Interviewer: The target is a type II toxin-antitoxin system VapC family toxin from Actinomycetota.

Target sequence: MARTLDEGRLILNPVVYSEVSVGFASIESLDEALPPEDYEREDVPFEAAFLAGKAFLAYRKRGGEKRSPLPDFFIGAHAAVRKYRLLTRDTTRYRAYFPTVELIAP

Starting nanobody, numbered sequentially like the target: QVQLVESGGGLVRPGGSLRLSCAASGSISLILGSGWYRQAPGKQRELVARITSVGKTAYADSVKGRFTISRDNAKNAVYLQMNSLKPEDTAVYYCNALIKGDPYRLYWGQGTQVTVSS

Predicted starting complex, target first:
Amino acid sequence: MARTLDEGRLILNPVVYSEVSVGFASIESLDEALPPEDYEREDVPFEAAFLAGKAFLAYRKRGGEKRSPLPDFFIGAHAAVRKYRLLTRDTTRYRAYFPTVELIAP
Amino acid sequence: QVQLVESGGGLVRPGGSLRLSCAASGSISLILGSGWYRQAPGKQRELVARITSVGKTAYADSVKGRFTISRDNAKNAVYLQMNSLKPEDTAVYYCNALIKGDPYRLYWGQGTQVTVSS
């Protein structure tokens, strides 16, 4: 999940929204849990999508077995392009592919 | 499996105070957000207060200034301090938490009864 430096603002993109949606039966129930007042929605910029593709290329060169870009590449690239800090406890992949992104572990 | 357990409910006189606790048990990765909801007989469940992973809060108008939501990340717990209680606050109070996992899931507690009565 991407986060701004403006204290208490949380940025969601469609990729994070999709990951969260797996546990919800309806858009209405998910929007209730992630209200726009608390979780600001922002599309993934095309610059970030390009960077995600480059991260995936590096992943494949290191022997990665997935045949399409992983969600983490879009999430990390979005934070990199917008200079957001990224809220996560899974730091290994983000440090490997997006070393300039500051990670916050809650 | 994660379970949320509410505690702290009970019977209290008008003007009194109660502190509700919501503790998450099990292996907890990351709580993205949590809230307290209430449901009185014959009414729909309504939001009372919510808090995000970074501490941003929001309150229902009916409880602003009287109720305070807080969290303790080390204990994976969320609290609702309820002051200046009124009979209209009588309800079953539920906590929820959106917890990161594979997949993310919204968990609900079983509820705890709060009764404000002379």

Designer: All structures and outcomes here are computer predictions, untested by experiment.

Interviewer: The first round pairs G33Y with L98F. Is that variant a poorer binder than the starting design, our baseline?

Designer: Yes, it is predicted to be far poorer. Binder G33 in CDR1 only grazes target Y39, while L98 in CDR3 rests against target V20, F24 and L34. The variant has no reliable placement on the target. Two new rings may crowd the interface, but I can't blame either alone.

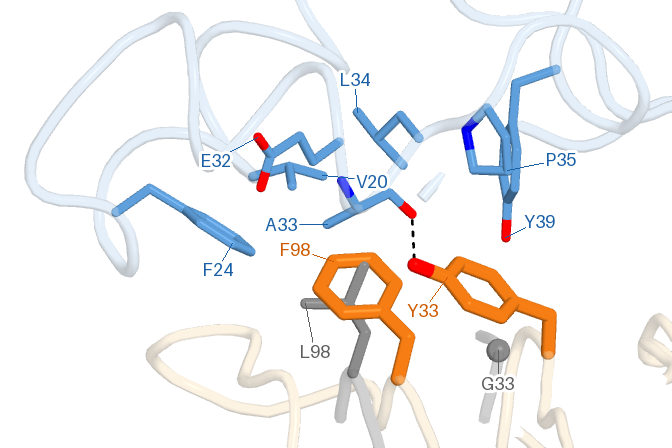
G33Y and L98F near target V20, F24, L34 and Y39, with old side chains gray, new ones orange and target residues blue. Only one of the repeated predictions is pictured each time, with dashes for its possible hydrogen bonds; the discussion ignores those that don't recur across predictions.

Interviewer: Does L106W make the binder stickier?

Designer: No, much less sticky in the prediction. Binder L106 in CDR3 lies against target F24, and with tryptophan the complex becomes uncertain. Its double ring is hydrophobic too, but may be too large or wrongly shaped for this spot.

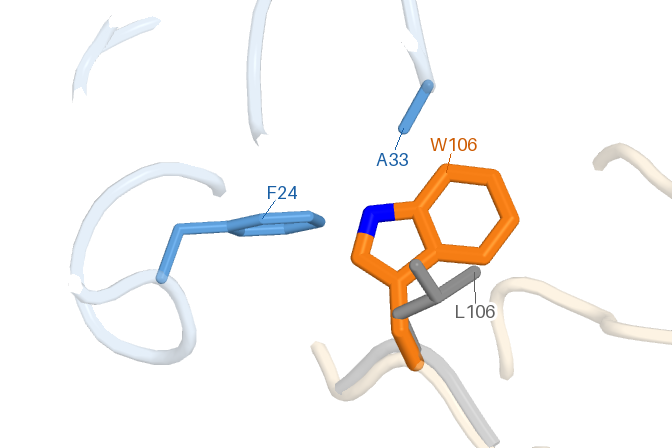
L106W beside target F24 and A33.

Interviewer: Is the variant with I28V and Y104K predicted to be the better binder?

Designer: No, far worse. Binder I28 in CDR1 just brushes target R89, while Y104 in CDR3 leans on target E19 and V20. Lysine might pair with the glutamate, yet no convincing arrangement emerges. I suspect the lost ring, although the replacements aren't separated.

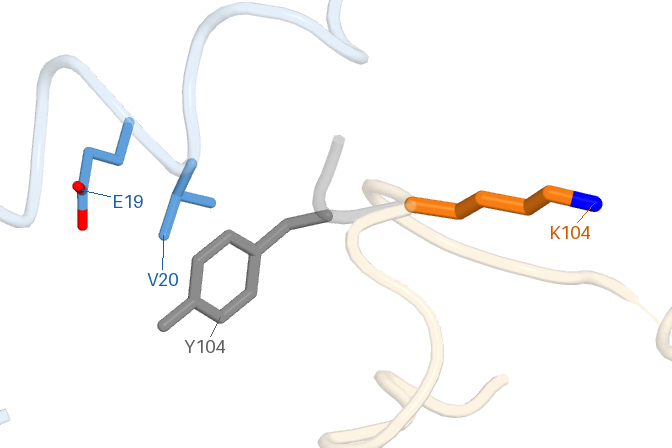
Y104K with target E19 and V20.

Interviewer: Do G33L and V54Q sacrifice binding strength?

Designer: Yes, a great deal of predicted strength. Leucine adds bulk where binder G33 skims target Y39. Glutamine puts a longer, polar group where V54 in CDR2 meets target R3 and L10. Either could disturb the fit, and the variant's position is unresolved.

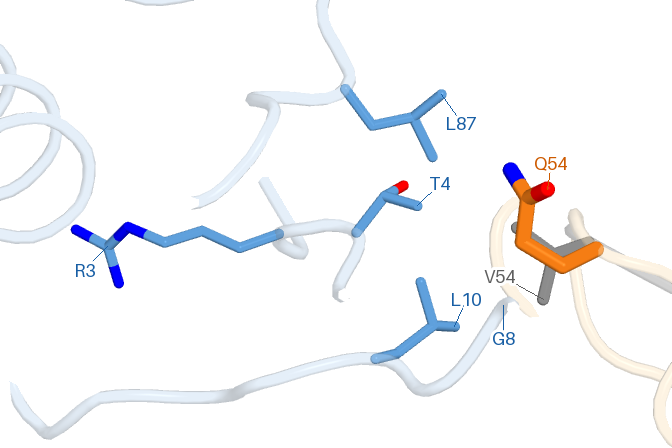
V54Q near target R3 and L10.

Interviewer: What is the net effect of R50Y with L106E?

Designer: A large predicted loss. Binder R50 in CDR2 touches target P35 and forms a salt bridge with D38, which tyrosine cannot do. Glutamate puts a charge where binder L106 meets hydrophobic target F24. Both are plausible costs, though there is no trustworthy complex to inspect.

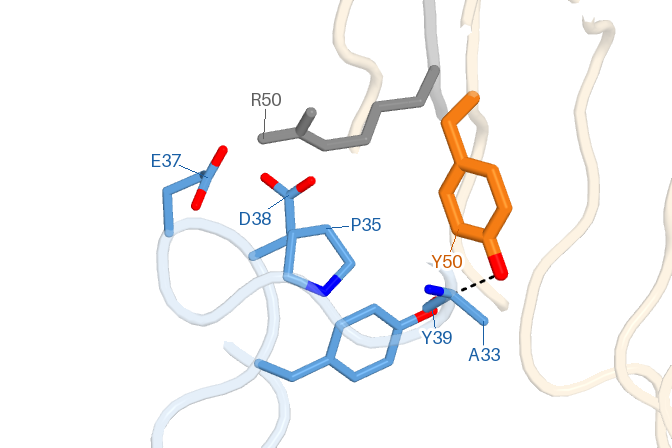
R50Y near target P35 and D38.

Interviewer: Do L32F and T52D give a poorer binder?

Designer: Yes, far poorer by prediction, with no settled binding mode. Binder L32 in CDR1 contacts target M1, and its backbone hydrogen-bonds to target Y39. T52 in CDR2 sits against target L10, D38 and Y39. Aspartate could repel D38, or phenylalanine could be too bulky.

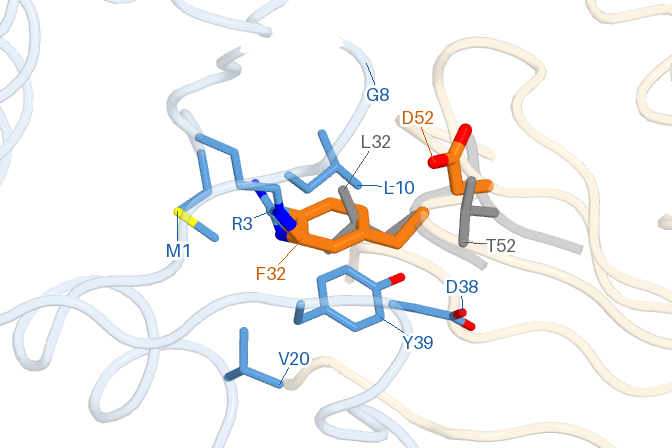
L32F and T52D among target M1, L10, D38 and Y39.

Interviewer: Do L98Y and L106F make it stickier?

Designer: No, it is modelled as much less sticky, with no dependable placement. Both binder leucines touch target F24, and L98 also reaches V20 and L34. Enlarging them together may overfill that patch, which says little about either ring individually.

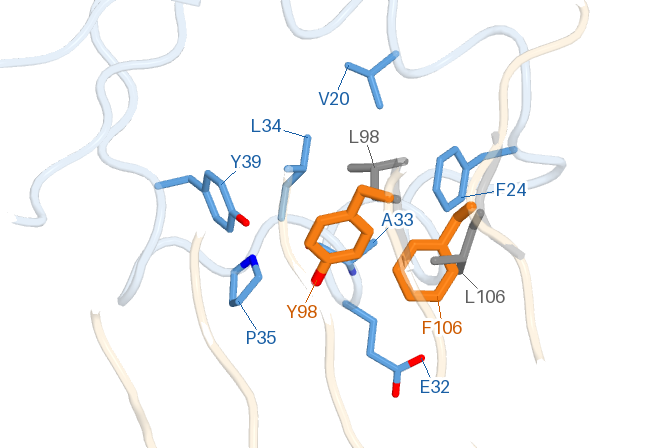
L98Y and L106F around target V20, F24 and L34.

Interviewer: Is V54A with P103R predicted to bind better?

Designer: Yes, better, and it becomes the baseline. In CDR3, binder P103 touches target V22, whereas R103 forms salt bridges with target E19 and D72, despite the like charge of target R93 nearby. Binder A54 keeps target L10 but lets go of R3.

The binder also shifts. Its I28 gains target D90 and its L30 gains T88 and R89, while its L98 leaves F24 and L34 and its L32 loses the hydrogen bond to Y39. The salt bridges are an attractive explanation, but alanine may contribute too.

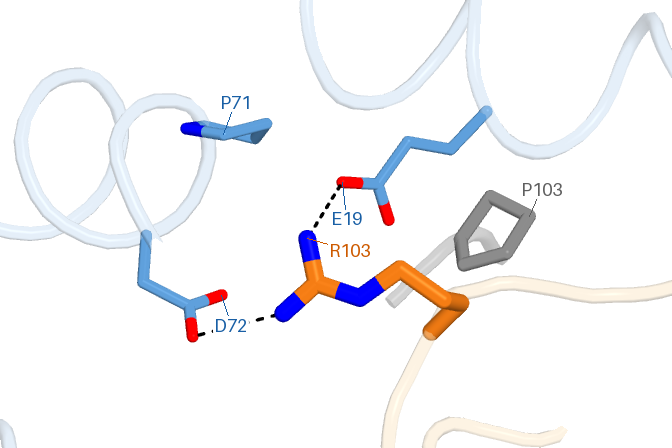
P103R with target E19 and D72.

Interviewer: Does Y104W sacrifice binding strength?

Designer: Yes, predicted strength falls. In this baseline, binder Y104 nestles against target M1, V16, E19 and I75, hydrogen-bonding to the M1 backbone and, through its own backbone, to E19. Tryptophan touches M1 and V20 without those bonds. The binder moves, restoring its L98 contacts with target F24 and L34 but breaking its S29 hydrogen bond to target R89. The larger ring seems to suit this arrangement less well.

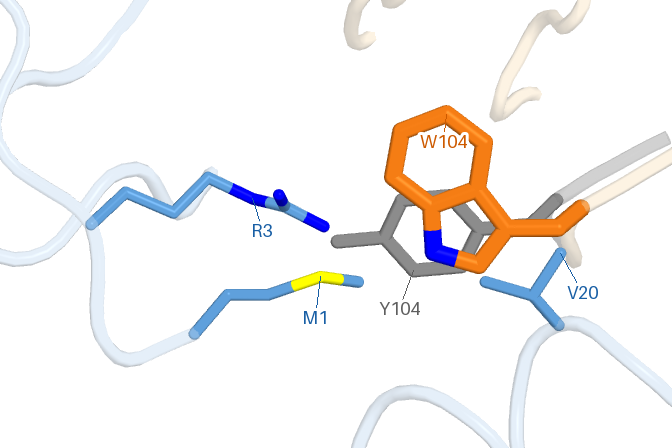
Y104W near target M1, R3 and V20.

Interviewer: What is the net effect of S29A with Y104K?

Designer: A large loss in modelled binding, and no reliable complex. Binder S29 in CDR1 bonds to target R89 through its backbone, which alanine could in principle preserve. That points tentatively to lysine, which lacks the broad surface binder Y104 presents to target M1, V16 and I75.

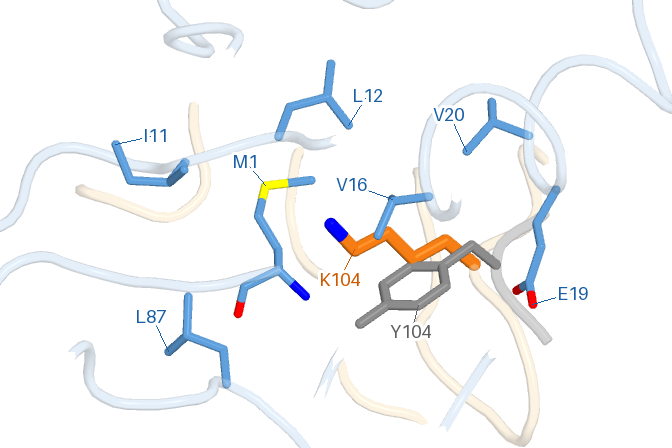
Y104K among target M1, V16, E19 and V20.

Interviewer: Is the L30M variant a poorer binder?

Designer: Yes, poorer in the prediction. Binder M30 in CDR1 touches the same target residues as leucine: L87, T88, R89 and P106. Elsewhere, binder I28 loses target D90 and binder N76 loses target R89, although binder R103 also moves clear of target R93. The local contacts don't explain the decline.

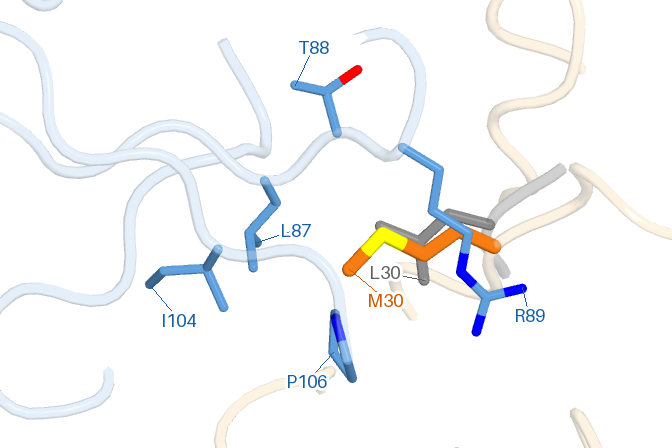
L30M against target L87, T88, R89 and P106.

Interviewer: Does Y104H make the binder stickier?

Designer: No, it is expected to be much less sticky, and its placement becomes uncertain. Histidine keeps a ring, but a smaller, more polar one. It probably cannot cover the target surface around M1, V16 and I75 as tyrosine does.

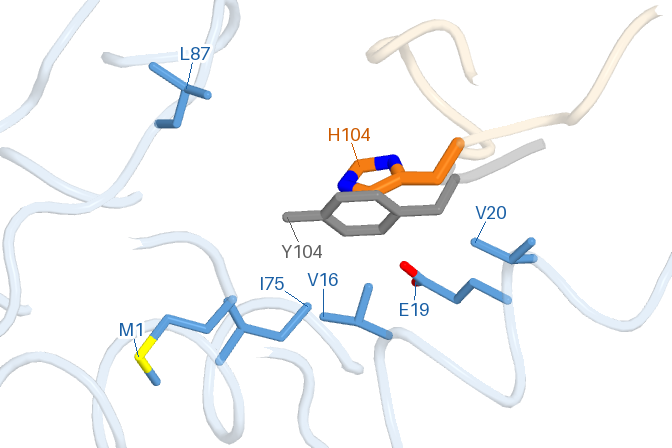
Y104H among target M1, V16, E19 and I75.

Interviewer: Are K100L and G101R together predicted to bind better?

Designer: No, far worse, with no credible docking. In CDR3, binder K100 forms a salt bridge with target D90, which G101 only skims. Leucine gives up that bridge, and arginine removes glycine's flexibility, possibly distorting the loop. This round can't distinguish those effects.

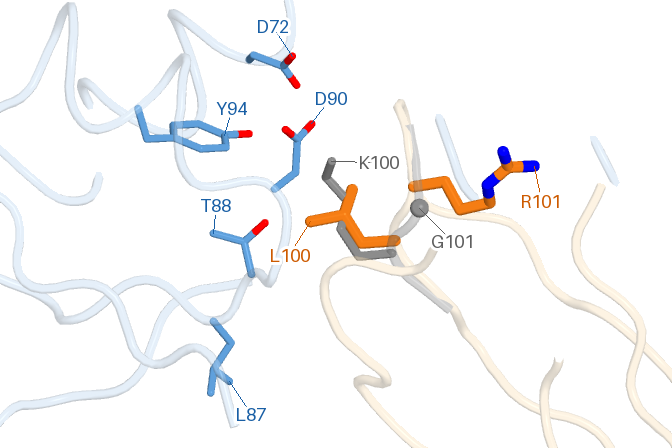
K100L and G101R near target T88 and D90.

Interviewer: Does K100L with L106F sacrifice binding strength?

Designer: No, predicted strength improves, and both replacements join the baseline. Binder L100 trades the bridge to target D90 for contacts with T88, R89 and P106. Where binder L106 touches only target F24, F106 spreads across target V20, F24, L30, A33 and L34, a hydrophobic patch well suited to a phenyl ring. The binder repositions, bringing its framework L47 against target E32 and drawing its I28 away from D90.

Neither replacement earns sole credit. Their earlier setbacks may reflect their partners, G101R and L98Y.

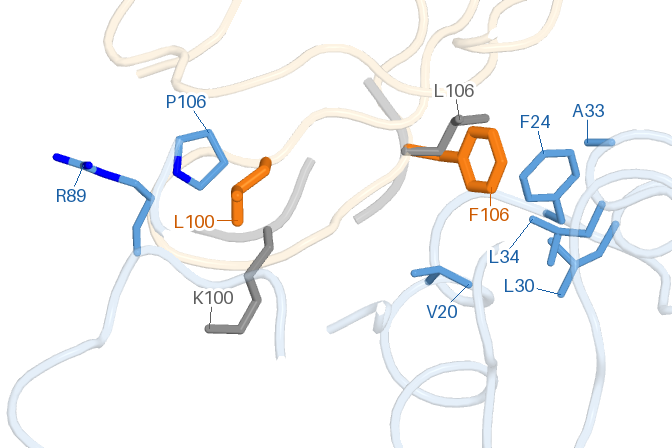
K100L and L106F with target V20, F24, L34, R89 and P106.

Interviewer: What is the net effect of S29Y with R103F?

Designer: A large predicted loss, leaving the complex ill defined. Binder S29 now touches and hydrogen-bonds to target R89, where tyrosine may not fit. Phenylalanine cannot keep binder R103's salt bridges to target E19 and D72. Either could be responsible.

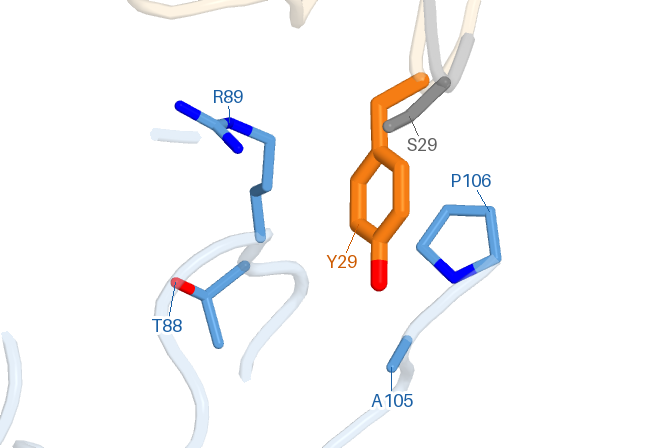
S29Y near target T88, R89 and P106.

Interviewer: On the present baseline, does Y104W give a poorer binder?

Designer: No, a better one is predicted, so it is carried forward. Since the latest shift, binder Y104 touches target M1 and hydrogen-bonds to the backbone of target L87. Tryptophan keeps both interactions and also rests against L87, which binder L30 relinquishes. Earlier, this replacement cost hydrogen bonds, but here it preserves one and adds hydrophobic contact. Its value apparently depends on how the binder sits.

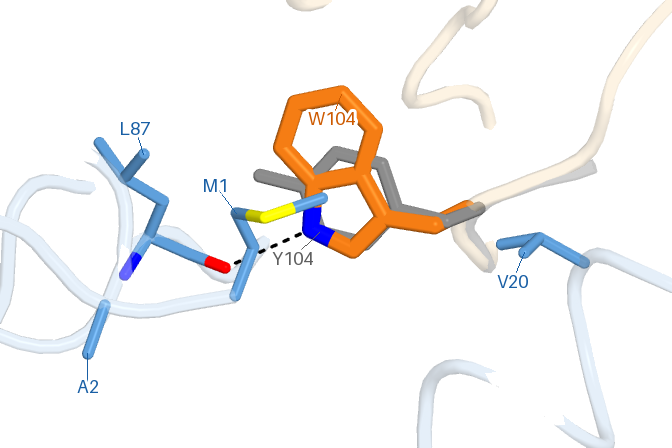
Y104W beside target M1, V20 and L87.

Interviewer: Do S53V and R105E make it stickier?

Designer: No, less sticky by prediction. In CDR2, binder S53 grazes target R3, whereas V53 meets target L10 and Y39, with a backbone hydrogen bond to Y39. In CDR3, R105 brushes target V20 and V22, while E105 makes no lasting contact. Binder L32 gains a hydrogen bond to target Y39 but loses M1, and binder G33 and L98 lose their Y39 interactions. These mixed changes don't identify a cause, though the added negative charge might be unwelcome near the target's acidic residues.

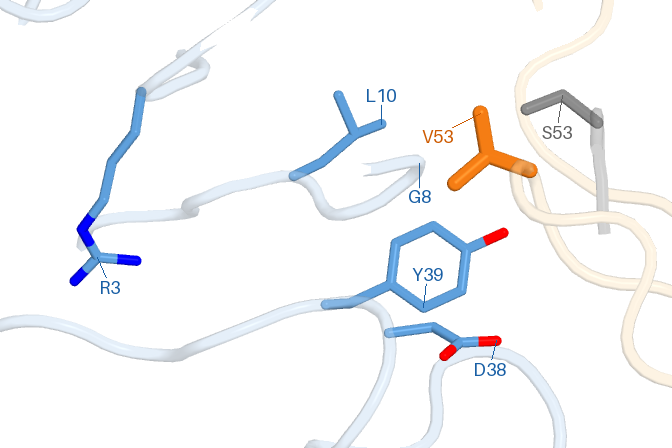
S53V near target R3, L10 and Y39.

Interviewer: Which design comes out best overall?

Designer: The one carrying V54A, K100L, P103R, Y104W and L106F. It is predicted to bind far better than the start, although its interface is only moderately certain.

Its sequence is: QVQLVESGGGLVRPGGSLRLSCAASGSISLILGSGWYRQAPGKQRELVARITSAGKTAYADSVKGRFTISRDNAKNAVYLQMNSLKPEDTAVYYCNALILGDRWRFYWGQGTQVTVSS

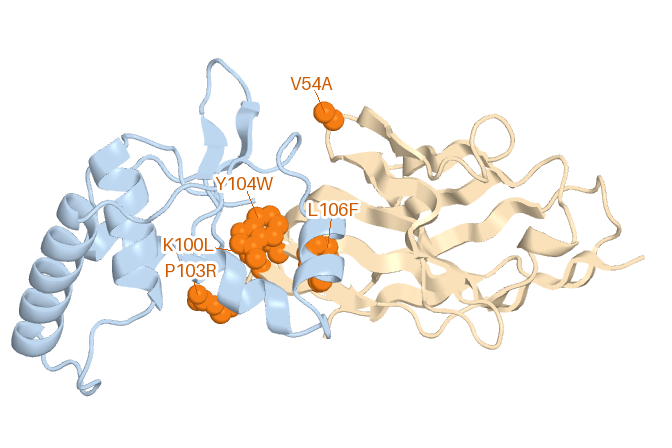
The final complex, with the target pale blue, the binder pale orange and side chains that differ from the start as orange spheres.

Interviewer: What does this target want from a binder?

Designer: The predictions favor a largely hydrophobic CDR3 with one well-placed positive charge. Binder F106 covers the target patch around F24, with L98 against target V20 and Y39 and framework W108 against F24. Binder L100 meets target T88 and P106, and R103 pairs with target E19 and D72. Binder position 104 wants a large aromatic side chain, tryptophan in the final arrangement, against target M1 and L87.

Around that core, the favored design keeps binder R50 and K56 positive opposite target E37 and D38, with neutral T52 beside D38. In CDR1, it keeps small S29 against target R89, leucines at 30 and 32 against target P106 and M1, and G33 bonded through its backbone to target Y39.

The clearest things to avoid in the binder, each tried alone, are tryptophan at 106, histidine at 104 and methionine at 30. Lysine at 104, added bulk at 33 or 98, arginine at 101 and acids at 52, 105 or 106 also look unfavorable, but only appear in paired replacements.